The target is phosphoglycerate mutase from the PVC group: MKTVHLIMVRHGETVWNTEKRHQGHLDSPLTKTGQAQGQALAERLAGFNLQAIYSSDLMRALDTARLIDPHRQLPIQSDTRLRERHFGIFQGLTLEEVRLRYPFEYERHQSHDPDYVIPGGESLRQFYRRTTEAFAELVGRQEEGTILAVTHGGVLVNQFKHVLDIPLEAHRRFSMLNTSVNIFSFSNGRWMLETWGDSQHLVDMEALDEL

The starting design is a 94-residue minibinder: HRENFKIKFKLSVDDDGLTDDVLEVFLEARDEILELLEYMKLRPGQVIILNLRVQSDSGNIYQVIVIIHKDDDGDYDVLFIIRHRRSRDDDDDD

Here is the predicted structure of the unmutated complex.
């Protein structure tokens, strides 16, 4: 039976991660810690024979992907479908700034209504559909083997919920550390979760959870 | 989908043993896994590995590795492996 393994990793720590500031489709640079996380991730992944490397086209993801494959000579294939949720008017703001400037929109967002569209952004359902459909298509390009995707916390949550048949509106109950390693398998049109949240390469490093 | 199933929990701890902190962390992680299992649709024979970060009331941070196995009868075996992690404050002297 032919199986495709999907390794999904969250990008390294960014400046806005340390400030608890919504990024979405905006970017901030990797911190020194984020760069170290990417280097440690490269060592963690060295034993995998990768068939392809995909990345969100946002710079924090691309920068992380560049750190983890300096020797493989595989092209990093960017894909806009792998972007973090577009947070619309929340982008660039801390949680407290959002509460102060947009209290009504914040309350709607906190309700976990999957169809609520943050003004200028996308709903949870729109976000979920684009990312899960993207990974189904990406694994479908391979007959077998292992592919890597460097992406964002929300994208990992979408795939986790999709693979485990968890309702989209369910609250997140697990950590998503920067550069954690998450492994899924796809076989016969069906997903399985194999590993979630592996951070063994970060033993002596700080890592931050997603908002 | 509401299944009747049994869950067997097993706990493995590092060299420091079963302290009050580790017991607290285990019970919190166990409760989170029980809630998560209400939603999960695992196949018979499936094994998944979850890595959780849990902070005790005393402030210590633990890595909790949870290995969930759904057997062919639809029952769960859940192994918790709890390791003390360095806190963020252990290395703030530089």
């Amino acid at each position: 039976m032919k199986t495709v393994h999907l390794i999904m990793v969250r990008h390294g720590e960014t400046v806005w991660n340390t400030e608890k500031r919504h990024q979405g489709h905006l970017d901030s640079p990797l911190t020194k810690t984020g760069q170290a996380q990417g280097q440690a991730l490269a060592e963690r992944l060295a034993g995998f024979n990768l068939q392809a490397i995909y990345s969100s086209d946002l710079m924090r993801a691309l920068d992380t992907a560049r750190l983890i494959d300096p020797h493989r000579q595989l092209p990093i294939q960017s894909d806009t479908r792998l972007r973090e949720r577009h947070f619309g008017i929340f982008q660039g703001l801390t949680l407290e700034e959002v509460r102060l400037r947009y209290p009504f929109e914040y309350e709607r967002h906190q309700s976990h209504d999957p169809d609520y569209v943050i003004p200028g952004g996308e709903s949870l359902r729109q976000f979920y559909r684009r990312t899960t459909e993207a990974f189904a298509e990406l694994v479908g390009r391979q007959e077998e083997g292992t592919i890597l995707a460097v992406t964002h916390g929300g994208v990992l949550v979408n795939q986790f919920k999709h693979v485990l048949d968890i309702p989209l509106e369910a609250h997140r109950r697990f950590s998503m550390l920067n550069t954690s390693v998450n492994i899924f398998s796809f076989s016969n049109g069906r997903w399985m979760l194999e590993t979630w949240g592996d951070s063994q390469h970060l033993v002596d490093m700080e890592a931050l959870d997603e908002l | 989908h509401r299944e009747n199933f049994k869950i067997k929990f097993k706990l493995s701890v590092d060299d420091d043993g079963l302290t009050d902190d580790v017991l607290e962390v285990f019970l919190e992680a166990r409760d989170e896994i029980l809630e998560l299992l209400e939603y999960m649709k695992l196949r018979p024979g499936q094994v998944i590995i979850l890595n959780l970060r849990v902070q005790s009331d005393s402030g210590n941070i633990y890595q909790v590795i949870v290995i969930i196995h759904k057997d062919d009868d639809g029952d769960y075996d859940v192994l918790f492996i709890i390791r003390h992690r360095r806190s963020r404050d252990d290395d703030d002297d530089d």

The site combines a strand edge, at the target's Glu194 and Trp196, with a hydrophobic patch that includes Phe160, Leu164, Ile166 and Leu193. Around it lie the charged Asp165, Arg173 and Arg190. The binder's second strand pairs with that edge through Ile49 and Asn51, while its first helix and the following loop cover the patch. Every gain, loss and tie described here, like every structure, is computed rather than measured.

The first mutant, L36K+M40R+K41L, scores far below the starting design. In that design, the binder's helix residue Leu36 rests on the target's Phe160, and its loop residues Met40 and Lys41 meet the target's Leu164 and Asp165. The mutant cannot be placed reliably. Pushing two positive charges into a hydrophobic patch is a likely cause, though the replacements cannot be judged separately.

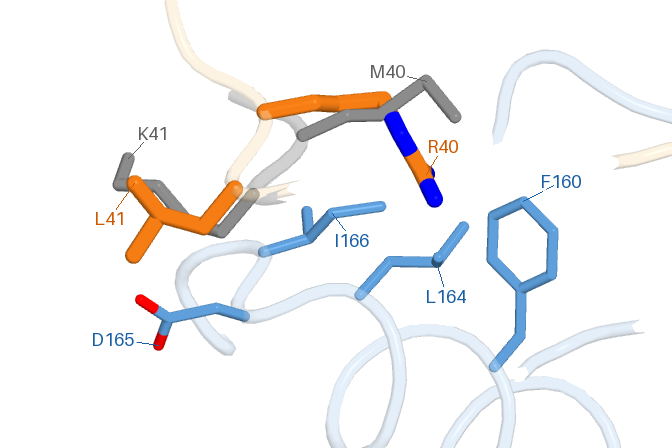
K41L and M40R are overlaid on the earlier pose near the target's Phe160, Leu164, Asp165 and Ile166, with old side chains gray, new ones orange and target residues blue. Dashes in these pictures mark polar contacts in a single prediction; some don't hold up in repeat predictions, and the text doesn't count them.

E32A has a positive predicted effect and becomes the best design so far. On the binder's first helix, glutamate and alanine alike only graze the target's Arg173, but the pose shifts. The small, helix-favoring alanine may let the helix settle better, although the local contacts do not show why.

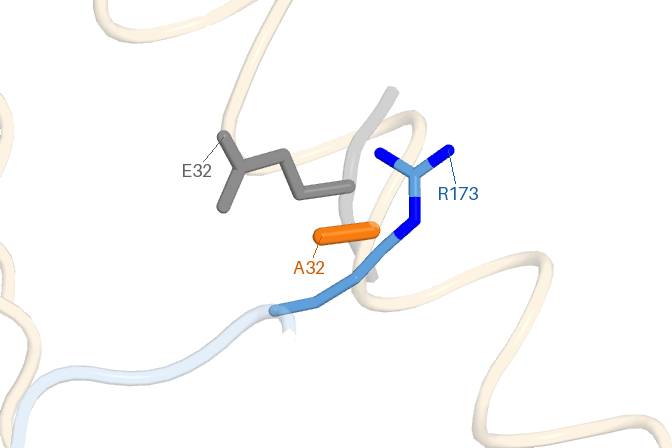
E32A is shown beside the target's Arg173.

Adding I33V+L52Q+Q55R scores above that design, and all three are kept. In the helix, Val33 comes just within reach of the target's Phe174, whereas isoleucine had no lasting contact. On the second strand, Gln52 lies against Phe174 as leucine did, and position 55 stays off the interface. Glutamine may suit a partly exposed spot beside an aromatic ring, but the gain belongs to the set.

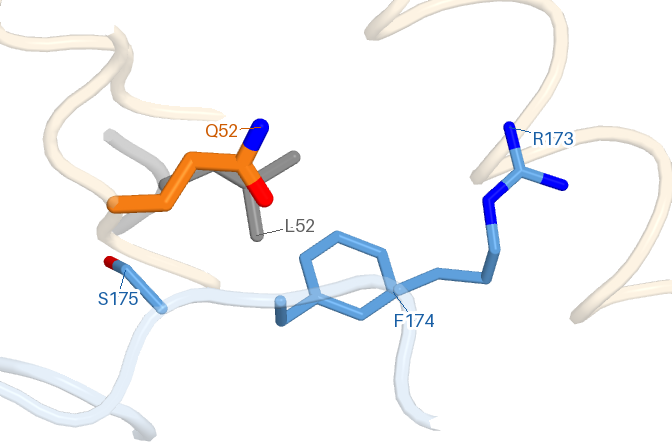
L52Q is shown with the target's Arg173, Phe174 and Ser175.

For M40R+L50R, the predicted effect is strongly negative, and the pair is dropped. The binder's Met40 had covered the target's Leu164, and its strand residue Leu50 had nestled against Phe174 and Trp196. With two arginines, no dependable pose emerges, plausibly because burying their charges among nonpolar side chains costs too much.

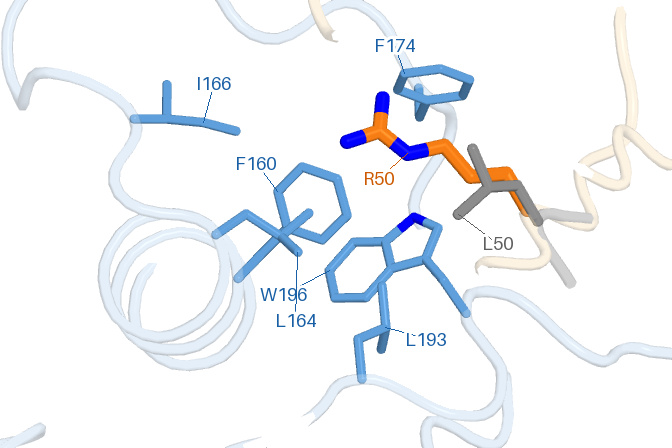
L50R is overlaid on the earlier pose among the target's Phe160, Leu164, Ile166, Phe174, Leu193 and Trp196.

D31I+R85W scores far below the best design so far. The binder's helix residue Asp31 had only brushed the target's Arg173, and its loop residue Arg85 had leaned on Val203. The mutant's placement is uncertain. Both replacements trade a charge for a hydrophobic group, but such modest contacts do not explain so large a loss.

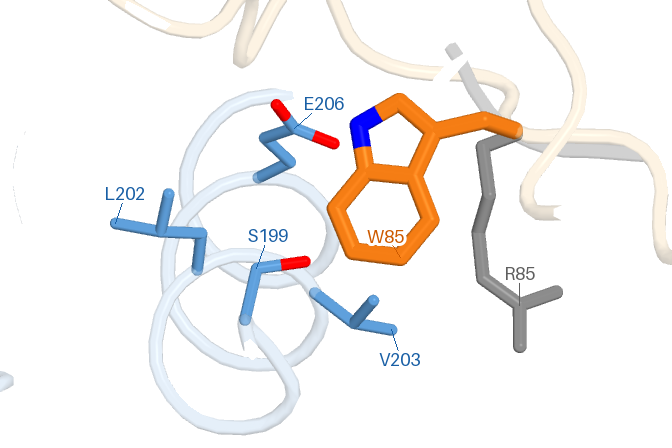
R85W is overlaid on the earlier pose near the target's Ser199, Leu202, Val203 and Glu206.

With L27F the predicted effect is neutral, so Leu27 stays. Neither side chain at this helix position keeps contact with the target. A salt bridge appears elsewhere, between the binder's Lys41 and the target's Asp165, without any clear overall benefit.

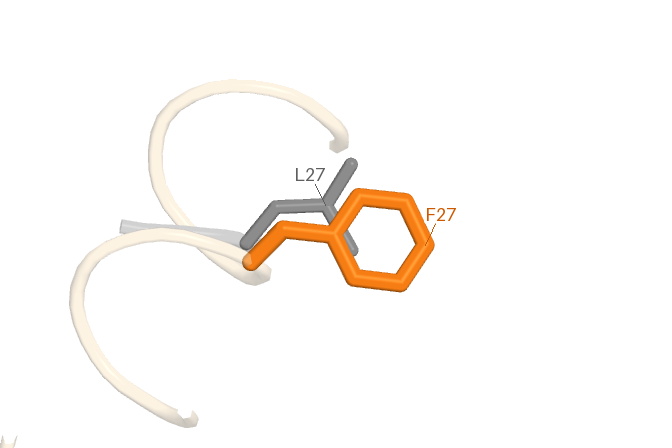
L27F is shown with no target residue near enough to draw.

I48V scores far below the best design so far and is discarded. This residue on the binder's second strand sits against the target's Leu193 both before and after. Valine is just one carbon smaller, so the fit may depend on isoleucine's extra reach. That is an inference, since the contact itself survives.

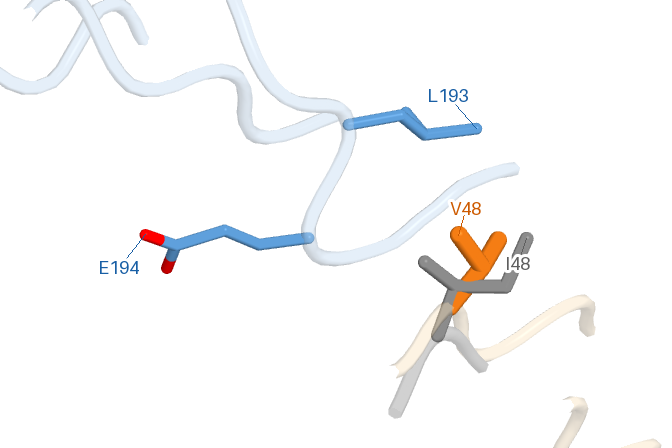
I48V is shown beside the target's Leu193 and Glu194.

The predicted effect of Y39I+I49T is positive, and both replacements are carried forward. In the helix, Ile39 keeps tyrosine's contact with the target's Ile166 but gives up Pro167. Thr49 preserves the backbone hydrogen bonds to the target's Glu194 and Trp196, with a more polar side chain that still favors a strand. Nearby, the binder's Met40 now also reaches Ile166, while Lys41 regains a backbone hydrogen bond to Leu164 and forms a salt bridge with Asp165. The loop seems better seated, though neither replacement can take sole credit.

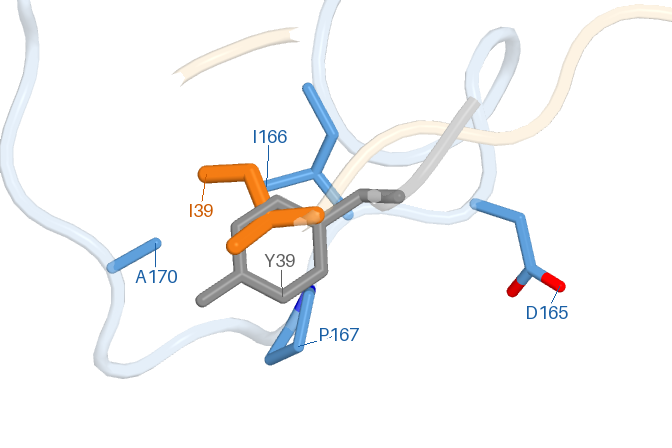
Y39I is shown with the target's Asp165, Ile166, Pro167 and Ala170.

R43Q+Q52L scores below this new best and is not kept. In the binder's loop, Gln43 removes a positive charge close to the target's Arg190, but also most of the contact with it. Leu52 leaves the target's Phe174 and only skims Ser175. The binder's Leu36 and Leu50 lose Phe174 too, and its Arg53 loses a hydrogen bond to the Leu202 backbone. These losses probably outweigh a new bond from the binder's Gln46 to the target's Leu193 backbone.

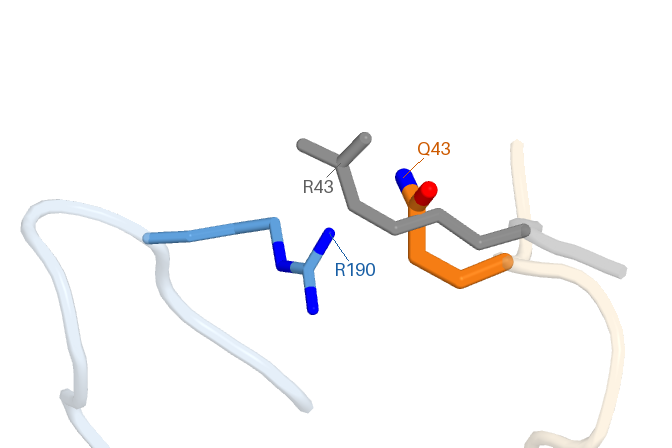
R43Q is shown next to the target's Arg190.

M40F+T49S+L50S has a negative predicted effect and is set aside. The binder's Phe40 keeps the target's Leu164 and trades Ile166 for Phe174 and Leu193. Ser49 maintains the strand pairing, while Ser50 stays on the target's Trp196 and bonds to its backbone but loses Phe174. The pose shifts, giving the helix new contacts with the target's Trp196 and Arg173. However, the binder's Glu35 loses its salt bridge to Arg173, Leu36 leaves Phe160, and Lys41 loses its backbone bond to Leu164. Moving bulk from strand to loop appears to unseat these anchors.

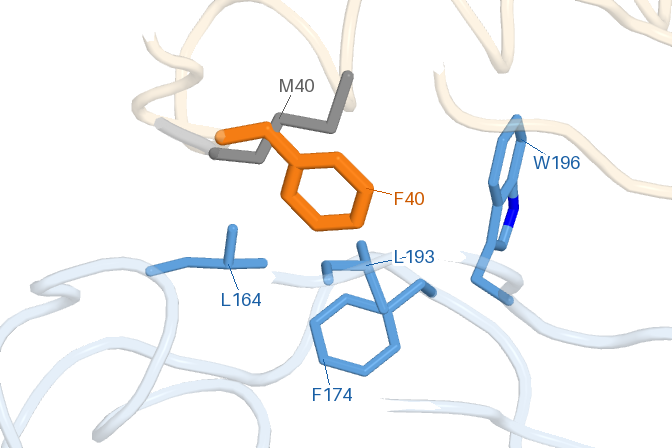
M40F is shown with the old binder overlaid on the new pose, near the target's Leu164, Phe174, Leu193 and Trp196.

R43D+Q46D scores above the best design so far and takes its place. Previously the binder's Arg43 held a like charge against the target's Arg190, and Gln46, on the second strand, lay against Met192. Now both aspartates form salt bridges with Arg190. Turning repulsion into attraction is the natural explanation, though each one's share is unknown. The gain comes despite the binder's Asp89 ending up near the target's Glu206.

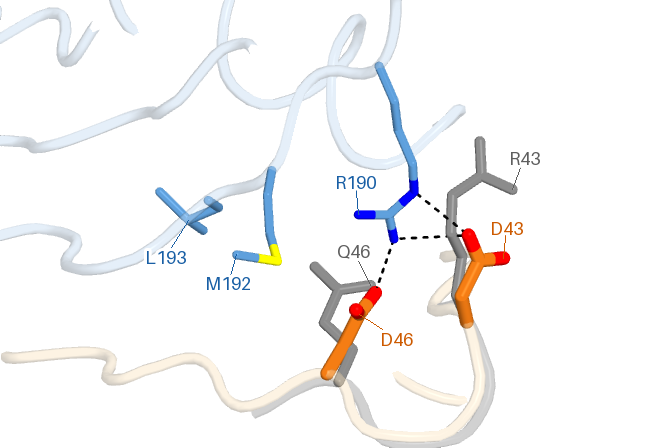
R43D and Q46D are shown with the target's Arg190, Met192 and Leu193.

For L42I+T49V, the predicted effect is strongly negative. The binder's loop residue Leu42 had made only glancing contact with the target's Leu164, and Thr49 had paired with the target strand through its backbone. The mutant has no trustworthy pose, which the contacts do not explain. Isoleucine supported the same pairing earlier, so a hydroxyl at 49 is not required for it. Branching near the backbone at 42 might instead strain the loop.

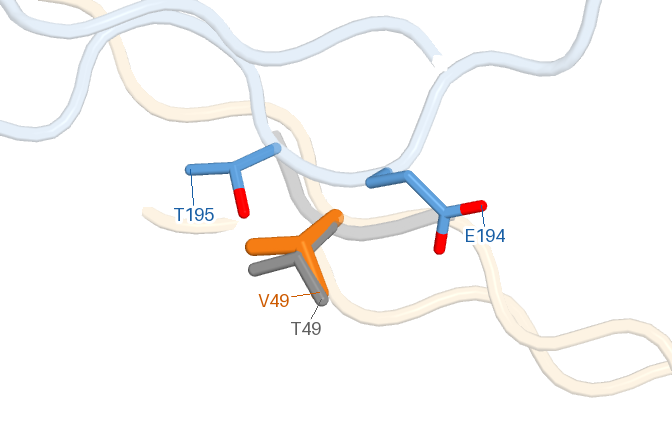
T49V is shown beside the target's Glu194 and Thr195.

E35R+D43E scores far below the best design so far. The binder's Glu35 and Asp43 had formed salt bridges with the target's Arg173 and Arg190, respectively, and the mutant finds no reliable placement. Setting Arg35 opposite another arginine is the likelier problem, but the longer acid at 43 may contribute.

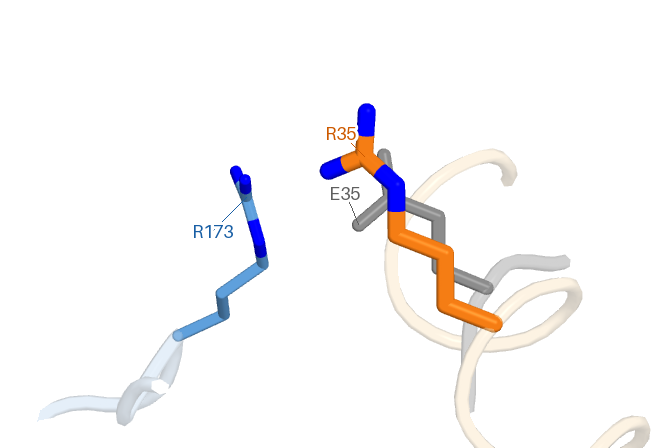
E35R is shown with the target's Arg173.

E35D+Q52R has a large negative predicted effect. The shorter Asp35 still bridges to the target's Arg173, but Arg52 loses glutamine's contact with Phe174 and finds no steady partner. The pose shifts, and the binder's Leu50 also comes off Phe174. Uncovering that ring may be the cost, although either replacement could drive the movement.

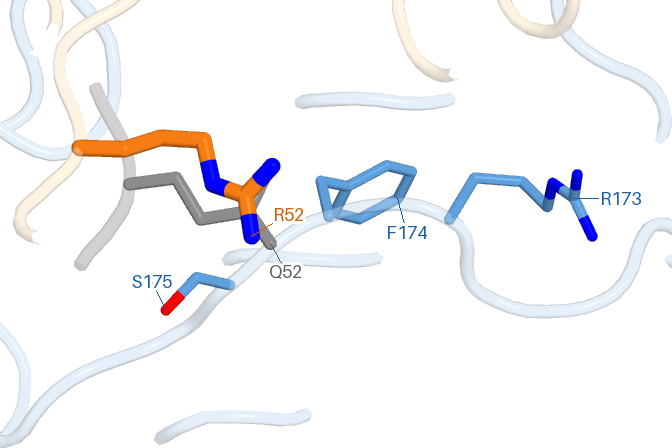
Q52R is shown near the target's Arg173, Phe174 and Ser175.

R83E+D89E+D94Q scores about level with the best design so far and is not adopted. Position 83, on the binder's fourth strand, and position 94, at its tail, stay clear of the target either way. Glu89 no longer sits near the target's Glu206 as aspartate did, which suggests that this repulsion matters little.

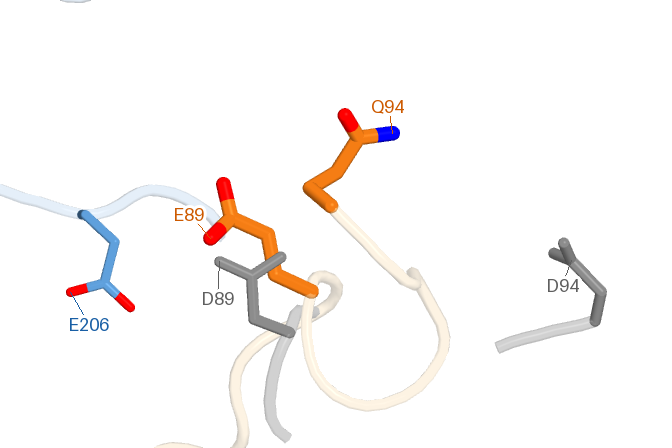
D89E and D94Q are shown with the target's Glu206.

The best design overall carries E32A+I33V+Y39I+R43D+Q46D+I49T+L52Q+Q55R. It scores far above the start, and its interface is predicted with confidence.

Its sequence is: HRENFKIKFKLSVDDDGLTDDVLEVFLEARDAVLELLEIMKLDPGDVITLNQRVRSDSGNIYQVIVIIHKDDDGDYDVLFIIRHRRSRDDDDDD

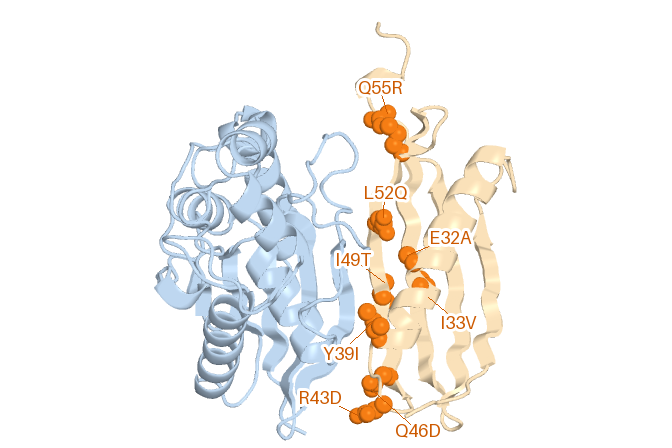
The final complex is shown with the target pale blue, the binder pale orange and the side chains that differ from the start as orange spheres.

The predictions favor a binder that pairs with the target's Glu194 and Trp196 through the backbone of positions 49 and 51, with a strand-friendly residue such as threonine at 49. Beside that strand, they favor well-fitted hydrophobic side chains: the binder's Leu36 on Phe160 and Phe174, Ile39 on Ile166, Met40 on Leu164 and Ile166, Ile48 on Leu193, and Leu50 on Phe174 and Trp196. A small alanine suits position 32, and glutamine at 52 helps keep the target's Phe174 covered.

At the rim, the favored charges complement the target's: the binder's Glu35 faces Arg173, Lys41 faces Asp165, and Asp43 and Asp46 face Arg190. The clearest single change to avoid is shortening Ile48 to valine. The combined mutants also argue against positive charges at binder positions 35, 36, 40, 50 and 52, and against shifting bulk from 50 to 40. Replacements with little or no target contact, as at 27, 83 and 94, show no predicted benefit, but peripheral positions are not always safe, as D31I+R85W and L42I+T49V show.